# Mutating a minibinder against a Nevskiaceae DUF883 protein

The target, a DUF883 domain-containing protein from Nevskiaceae (possibly one domain of it): MSQIETALHNNAQLVRLLRDEIGLQAHLLKEEARDRLAELDAGLDQMKAHLERAAVAGADVRREAEAAAGLLADSLREGYGRIRDALRS

The starting design, an 88-residue minibinder: MSFEERREAVREIFREFEEEIGVKFSEELFERVMRLARELREKDDPALFGLRVLREFSEALEDEPEADLKMAIAIVYAARILQIFFGQ

Co-folded model of the target and the binder:
Amino acid sequence: MSQIETALHNNAQLVRLLRDEIGLQAHLLKEEARDRLAELDAGLDQMKAHLERAAVAGADVRREAEAAAGLLADSLREGYGRIRDALRS
Amino acid sequence: MSFEERREAVREIFREFEEEIGVKFSEELFERVMRLARELREKDDPALFGLRVLREFSEALEDEPEADLKMAIAIVYAARILQIFFGQ
């Protein structure tokens, strides 16, 4: 597993853990935060589809797409983190 | 960097993306991306911005030949646009 693939894998695991934590208490979210959570969930599913396309692309496209997906995953992790933080306040 | 400078950077990214995959995106698509940038930068929402830009590209490419390859490349350009507004 390349260093890029390892970083992408680690980000995906962090996002999954945050999403699971939120799911336990999602019923406590205000309507606006629930709508945002739903949009982040839909975006995560879309990004997974793009990563699957990248996995069957040529090596150069795959490498570039995986690095870029890591940047998007960082943003997702921050977005889910803000929702988790809203549950704690 | 001013918003107008960032607009020009996005136009260059669109030109590069169009050249790489052999398509011509509509001016309406470019303006929708810039509207997202204005709205979501004000709200400090990079996650939704990145995802919505990627969705815009995916919808524009869904009927293209080799759509799967072009959509894989779209991740790269969506991330570059994200970095223009929320990066260094």

The site was an almost entirely helical stretch of the target, from R36 to R82. It mixed hydrophobic residues (L40, M47, L72, L76) and small ones (G43, A65, A68) with charged ones (R36, E39, R53, E64, R82). The binder met it mainly through helices 3 and 4 and the loop before helix 3. All structures and binding effects here were computed, and none was measured.

## 1. D44→N

For the D44→N variant, predicted affinity held steady, so the starting design remained the running best. D44, in the binder's loop, had made a salt bridge and a backbone hydrogen bond with target R82. Neutral asparagine kept only the hydrogen bond, which suggested that the charge pairing contributed little.

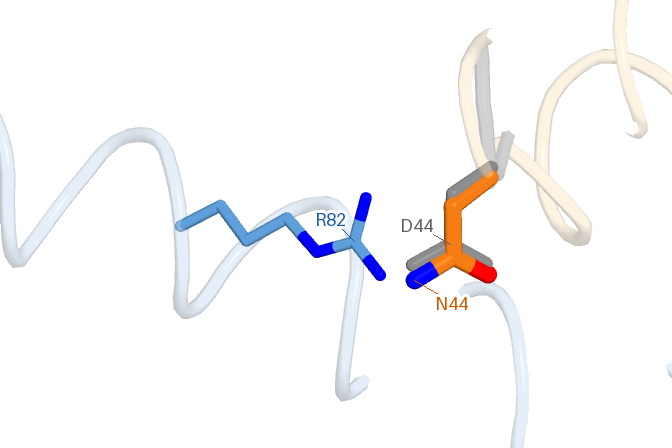
Binder mutation D44→N beside target R82, with the old side chain in gray, the new one in orange and target residues in blue. Throughout, dashed lines are the polar contacts of just the one model drawn; the description keeps to bonds found in a majority of the models.

## 2. L48→P

L48→P reduced modelled target engagement relative to the running best and was dropped. Leucine, in helix 3, had packed against target E39 and L40, whereas proline only grazed R36 and E39. Binder D44 also lost its salt bridge, and binder A47 and L51 lost packing. Proline lacks a backbone NH and restricts backbone geometry, so it may have disturbed the start of the helix.

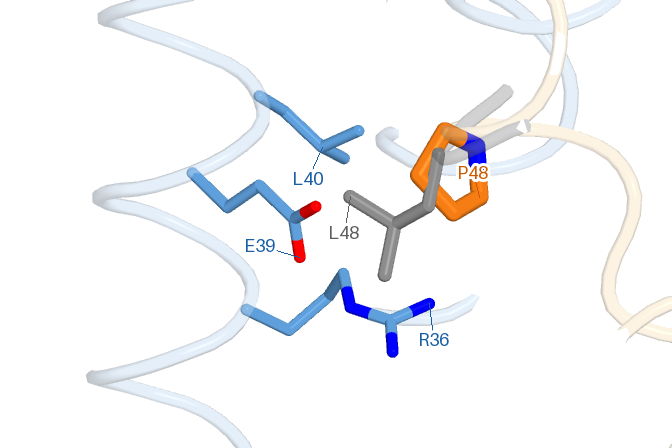
Binder mutation L48→P with target R36, E39 and L40.

## 3. R55→D

The short version for R55→D: worse predicted binding, so it was not kept. This helix 3 arginine had only brushed target E39 and Q46, and aspartate made similarly faint contact with Q46 and H50. Binder L69 reached target A57, but binder L51 lost target L40, and hydrogen bonds from binder S58 and M71 to target H50 disappeared. A negative charge near target E39 may have shifted the helix.

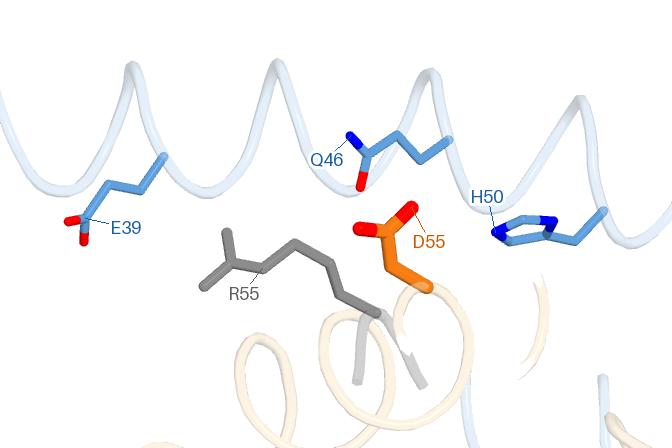
Binder mutation R55→D with target E39, Q46 and H50.

## 4. R38→K

R38→K came out as affinity-neutral in the prediction, leaving the running best unchanged. Neither residue at this helix 2 position made lasting contact with the target, and the swap preserved the positive charge, so the interface had little reason to respond.

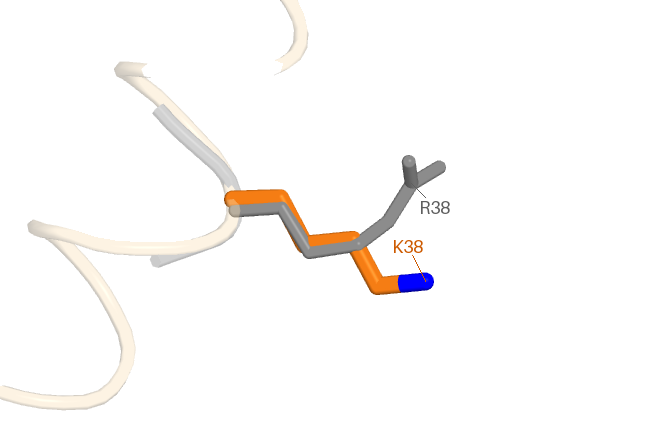
Binder mutation R38→K, with no target residue near enough to be drawn.

## 5. L51→V

The verdict on L51→V was strongly stabilizing for predicted binding, and it became the running best. Leucine, in helix 3, had packed against target L40, G43 and L76, and valine kept L40 and G43. Binder L54 now reached target M47, binder I75 reached target L51, and binder R55 formed a salt bridge with target E39. Binder A47 and M71 gave up some contacts.

Glycine has no side chain, so target G43 allows a close approach. The shorter valine probably let helix 3 settle more snugly there while still supplying hydrophobic surface.

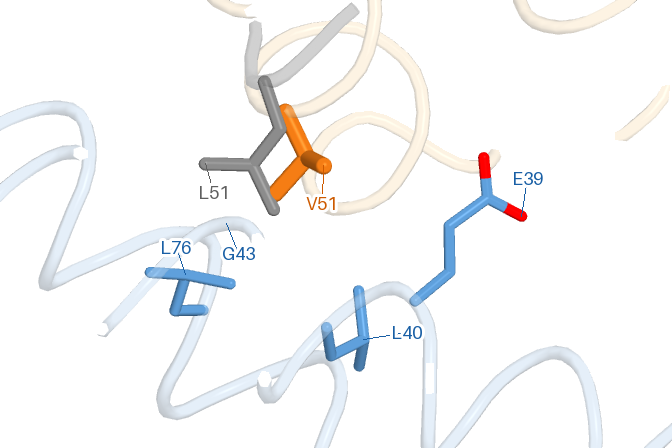
Binder mutation L51→V with target E39, L40, G43 and L76.

## 6. V51→S

For the V51→S variant, computed affinity declined sharply, and valine stayed. Valine had covered target L40 and G43, but with serine no reliable binding pose emerged, leaving no new contacts to inspect. A small polar side chain was presumably a poor match for that nonpolar patch.

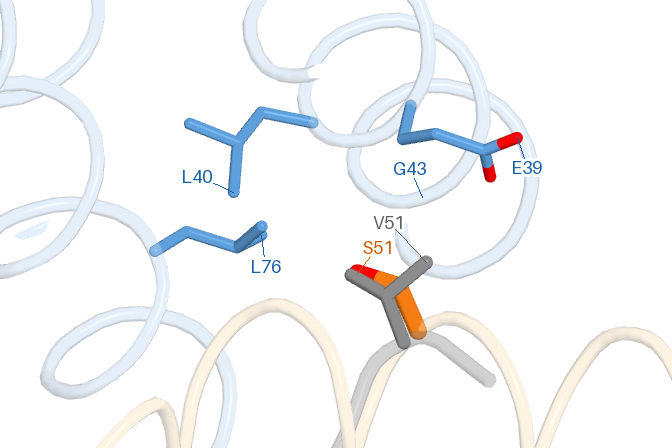
Binder mutation V51→S with target E39, L40, G43 and L76.

## 7. V76→R

With V76→R, modelled engagement was comparable to the running best, which stayed in place. Valine, in helix 4, had rested on target E64, A65 and A68. Arginine exchanged that packing for a salt bridge with E64, and binder A79 lost touch with target L72. The new charge pair may have roughly paid for the lost packing.

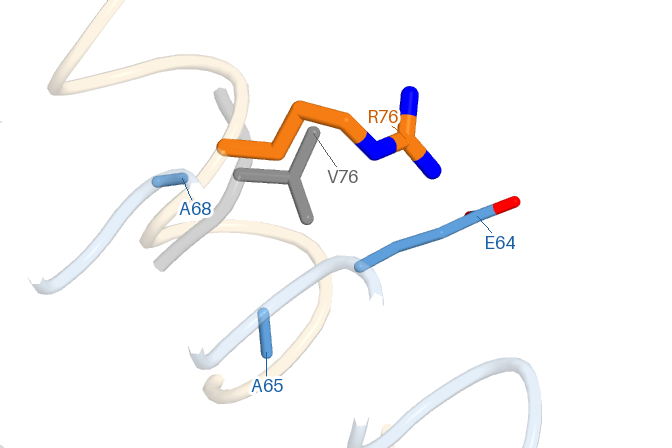
Binder mutation V76→R with target E64, A65 and A68.

## 8. V51→A

In short, V51→A meant much worse predicted binding and was discarded. As with serine, valine's packing on target L40 and G43 gave way to a complex that could not be placed with confidence. Alanine is nonpolar, so serine's polarity was unlikely to be the whole problem. The position seemed to need valine's branched bulk.

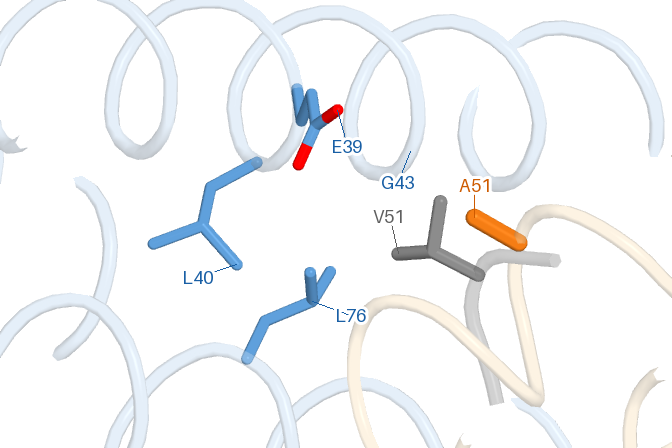
Binder mutation V51→A with target E39, L40, G43 and L76.

## 9. L48→F

L48→F was strongly affinity-reducing in the prediction and was not carried forward. In the running best, this helix 3 leucine packed against target E39. Phenylalanine reached R36 and L40 as well, but binder A47 lost its contact with target L76. The rigid ring may have propped the helices apart, although the contacts alone did not explain so large a drop.

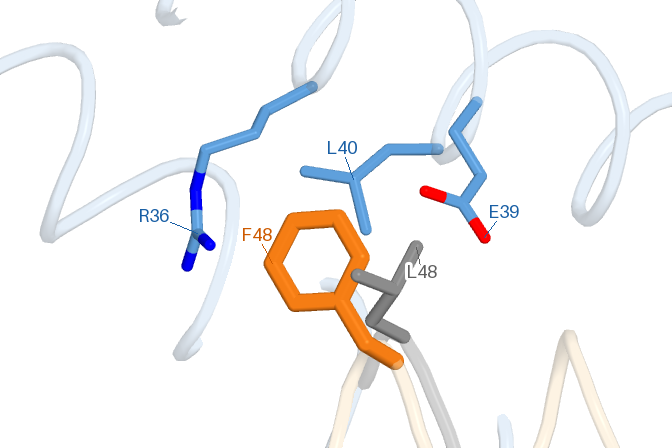
Binder mutation L48→F with target R36, E39 and L40.

## 10. A79→K

A79→K was judged strongly destabilizing for modelled binding, so alanine stayed. This helix 4 alanine had sat against target A68 and L72. Lysine kept those and added target L71, while binder L82 picked up target L72. Despite the added contacts, a long, charged side chain now lay among nonpolar residues with no salt bridge, and the cost of shielding it from water probably dominated.

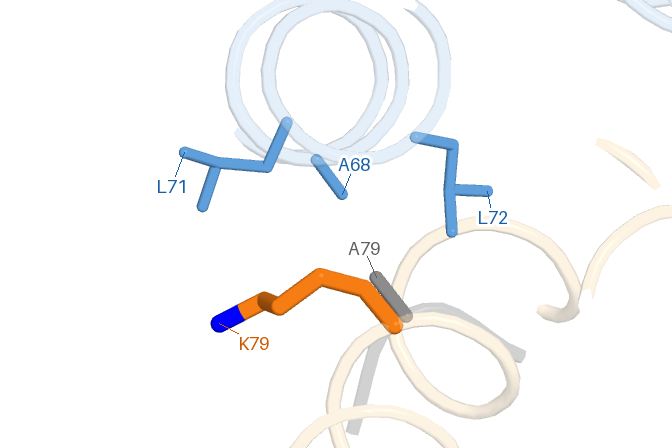
Binder mutation A79→K with target A68, L71 and L72.

## 11. V76→I

For the V76→I variant, predicted affinity improved, and it became the running best, carrying V51 with it. Isoleucine packed against the same target residues as valine had: E64, A65 and A68. Over on helix 3, binder V51 gained contact with target L76. Isoleucine keeps valine's branching and adds a carbon, which plausibly filled this shallow surface more completely.

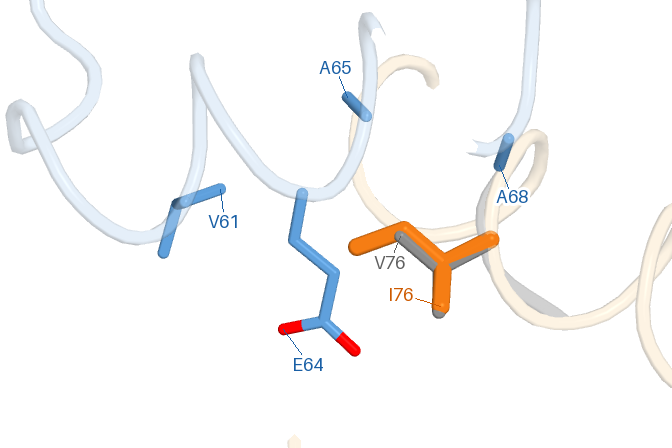
Binder mutation V76→I with target V61, E64, A65 and A68.

## 12. A47→I

A47→I greatly reduced computed engagement relative to the running best and was set aside. Alanine, near the start of helix 3, had packed against target L76. With isoleucine, the prediction settled on no convincing arrangement of the complex. Crowding was a likely cause, since a gap that suits a methyl group may not admit a branched side chain.

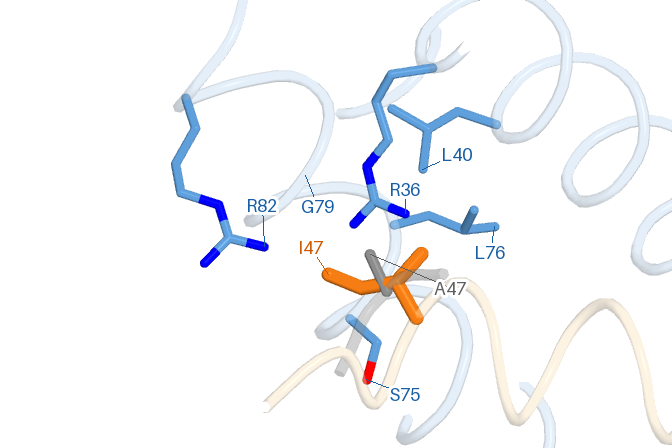
Binder mutation A47→I with target R36, L40, S75, L76, G79 and R82.

## 13. P46→E

The short version for P46→E: no real change in predicted binding, so proline stayed. At the start of helix 3, proline had only skimmed target S75, E78 and R82. Glutamate packed against S75 but brought its negative charge close to target E78. The contact and the repulsion may have cancelled, or this edge position may simply have mattered little.

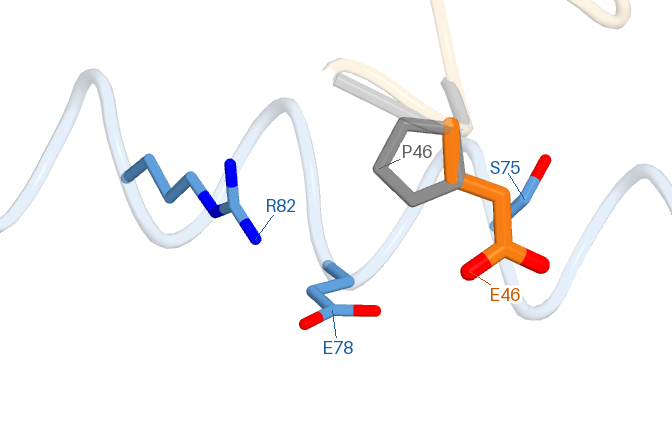
Binder mutation P46→E with target S75, E78 and R82.

## 14. M71→L

M71→L classed as affinity-enhancing in the model and joined V51 and I76 in the running best. Methionine, in helix 4, had packed against target H50, and leucine reached both H50 and R53. Binder L54, A72 and I73 gained packing on target Q46, R53 and V61, respectively, while binder A79 lost target L72. The less flexible leucine may have made a firmer seat for the histidine ring and the arginine's aliphatic stem.

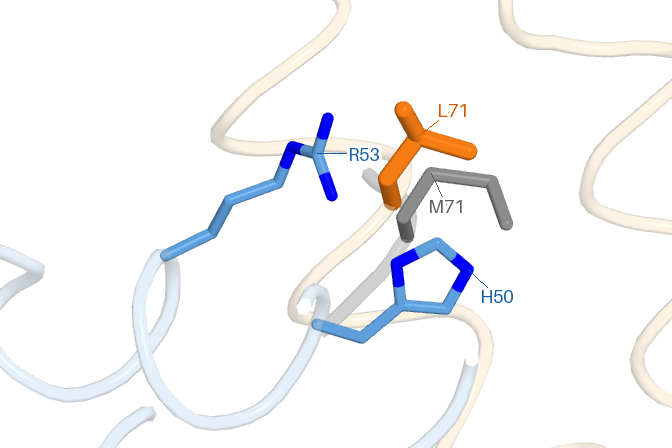
Binder mutation M71→L with target H50 and R53.

## 15. I76→A

The verdict on I76→A was destabilizing for predicted binding, and isoleucine was retained. It had packed against target E64 and A65, while alanine scarcely reached E64 and A68. Binder V51 also lost target L40. Taken with the other variants at this helix 4 position, the result suggested a need for enough side chain to reach the target, whether to pack or to pair with E64.

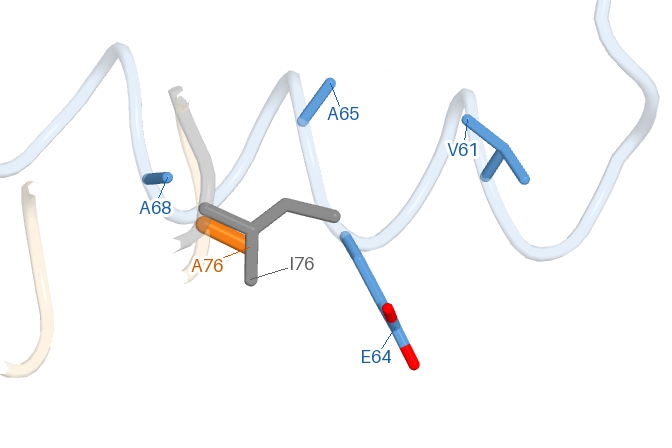
Binder mutation I76→A with target V61, E64, A65 and A68.

## 16. V51→A

For V51→A, now tried alongside L71 and I76, computed affinity again declined steeply, and valine stayed. This time there was a pose to inspect. Alanine lost valine's packing on target L40 and G43, making only glancing contact with E39, G43 and Q46. Binder L54 came away from target Q46 and M47, and binder S58 lost its hydrogen bond to Q46. New contacts from binder A47, R55 and L71 did not compensate, suggesting that valine helped position much of helix 3.

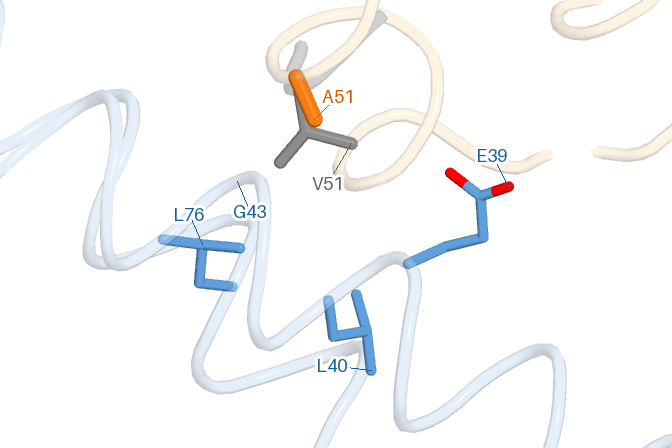
Binder mutation V51→A with target E39, L40, G43 and L76.

## 17. A72→V

A72→V left modelled engagement on a par with the running best and was not adopted. Alanine, in helix 4, had touched target R53 and A54, and valine kept only A54. Binder L69 gained target A57, while binder L54 and S58 lost contacts around target Q46 and H50. The extra bulk seemed to be absorbed by a small rearrangement with no net benefit.

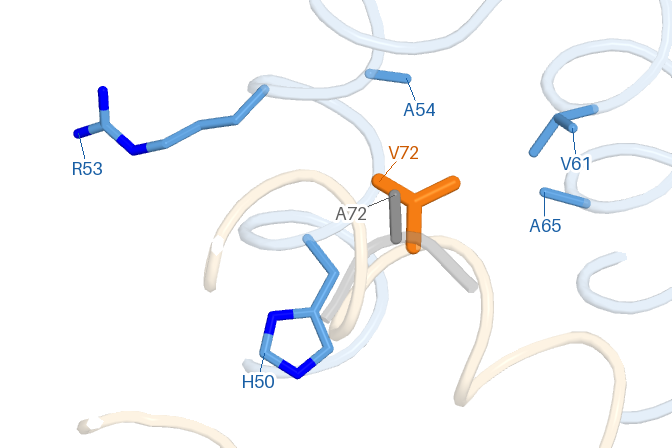
Binder mutation A72→V with target H50, R53, A54, V61 and A65.

## 18. L54→A

In brief, L54→A gave worse predicted binding, so leucine stayed. From helix 3 it had spanned target Q46, M47 and H50, whereas alanine hardly met Q46 and H50. Binder L71 gained a backbone hydrogen bond to H50, but binder V51 and L82 lost packing and S58 lost its hydrogen bond to Q46. Removing the leucine probably left a gap that loosened the surrounding interface.

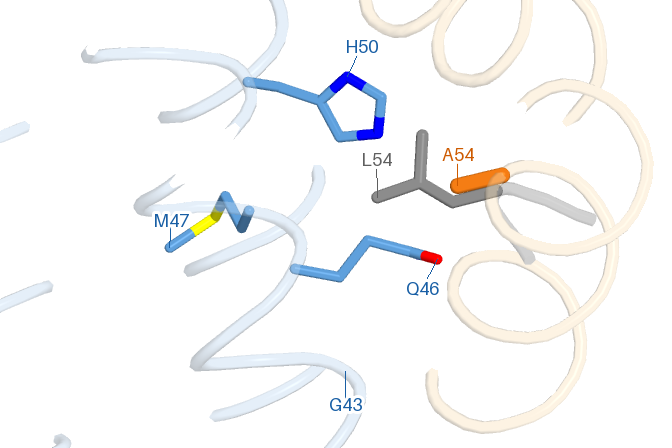
Binder mutation L54→A with target G43, Q46, M47 and H50.

## The final design and what this target wants

The best design overall combined L51→V, V76→I and M71→L. It was predicted to bind far better than the start, with a confidently modelled interface.

Its sequence: MSFEERREAVREIFREFEEEIGVKFSEELFERVMRLARELREKDDPALFGVRVLREFSEALEDEPEADLKLAIAIIYAARILQIFFGQ

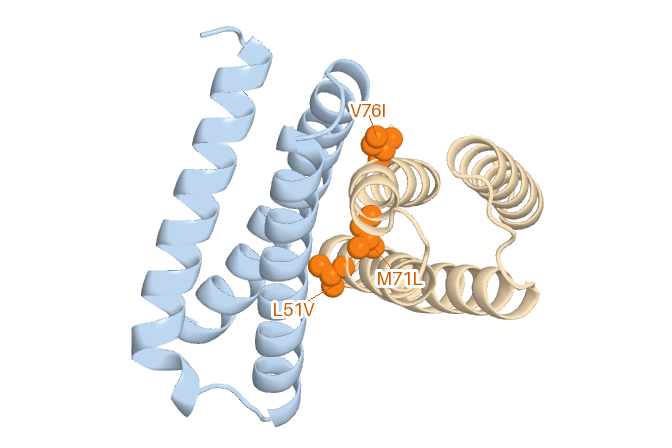
The final complex, with the target in pale blue, the binder in pale orange and the side chains that differ from the start as orange spheres.

The predictions favored closely sized hydrophobic side chains on binder helices 3 and 4. Position 51, facing target L40 and G43, did best with valine: leucine appeared too long, and alanine and serine too small. Leucine suited position 54, against target Q46, M47 and H50, and position 71, against target H50 and R53. Isoleucine suited position 76, against target E64 and A65.

Polar contacts accompanied this packing. Binder D44 paired with target R82, D45 with R36, R52 and R55 with E39, and D68 with R53, while binder S58 hydrogen-bonded to target Q46 and H50. Most went untested, though the charge at binder position 44 appeared dispensable.

The predictions favored keeping alanine at binder positions 47 and 79 and leucine at 48. They argued against branched bulk at 47, proline or phenylalanine at 48, aspartate at 55, lysine at 79, and trimming 51, 54 or 76 to alanine. A side chain's fit appeared to matter more than how many target residues it touched.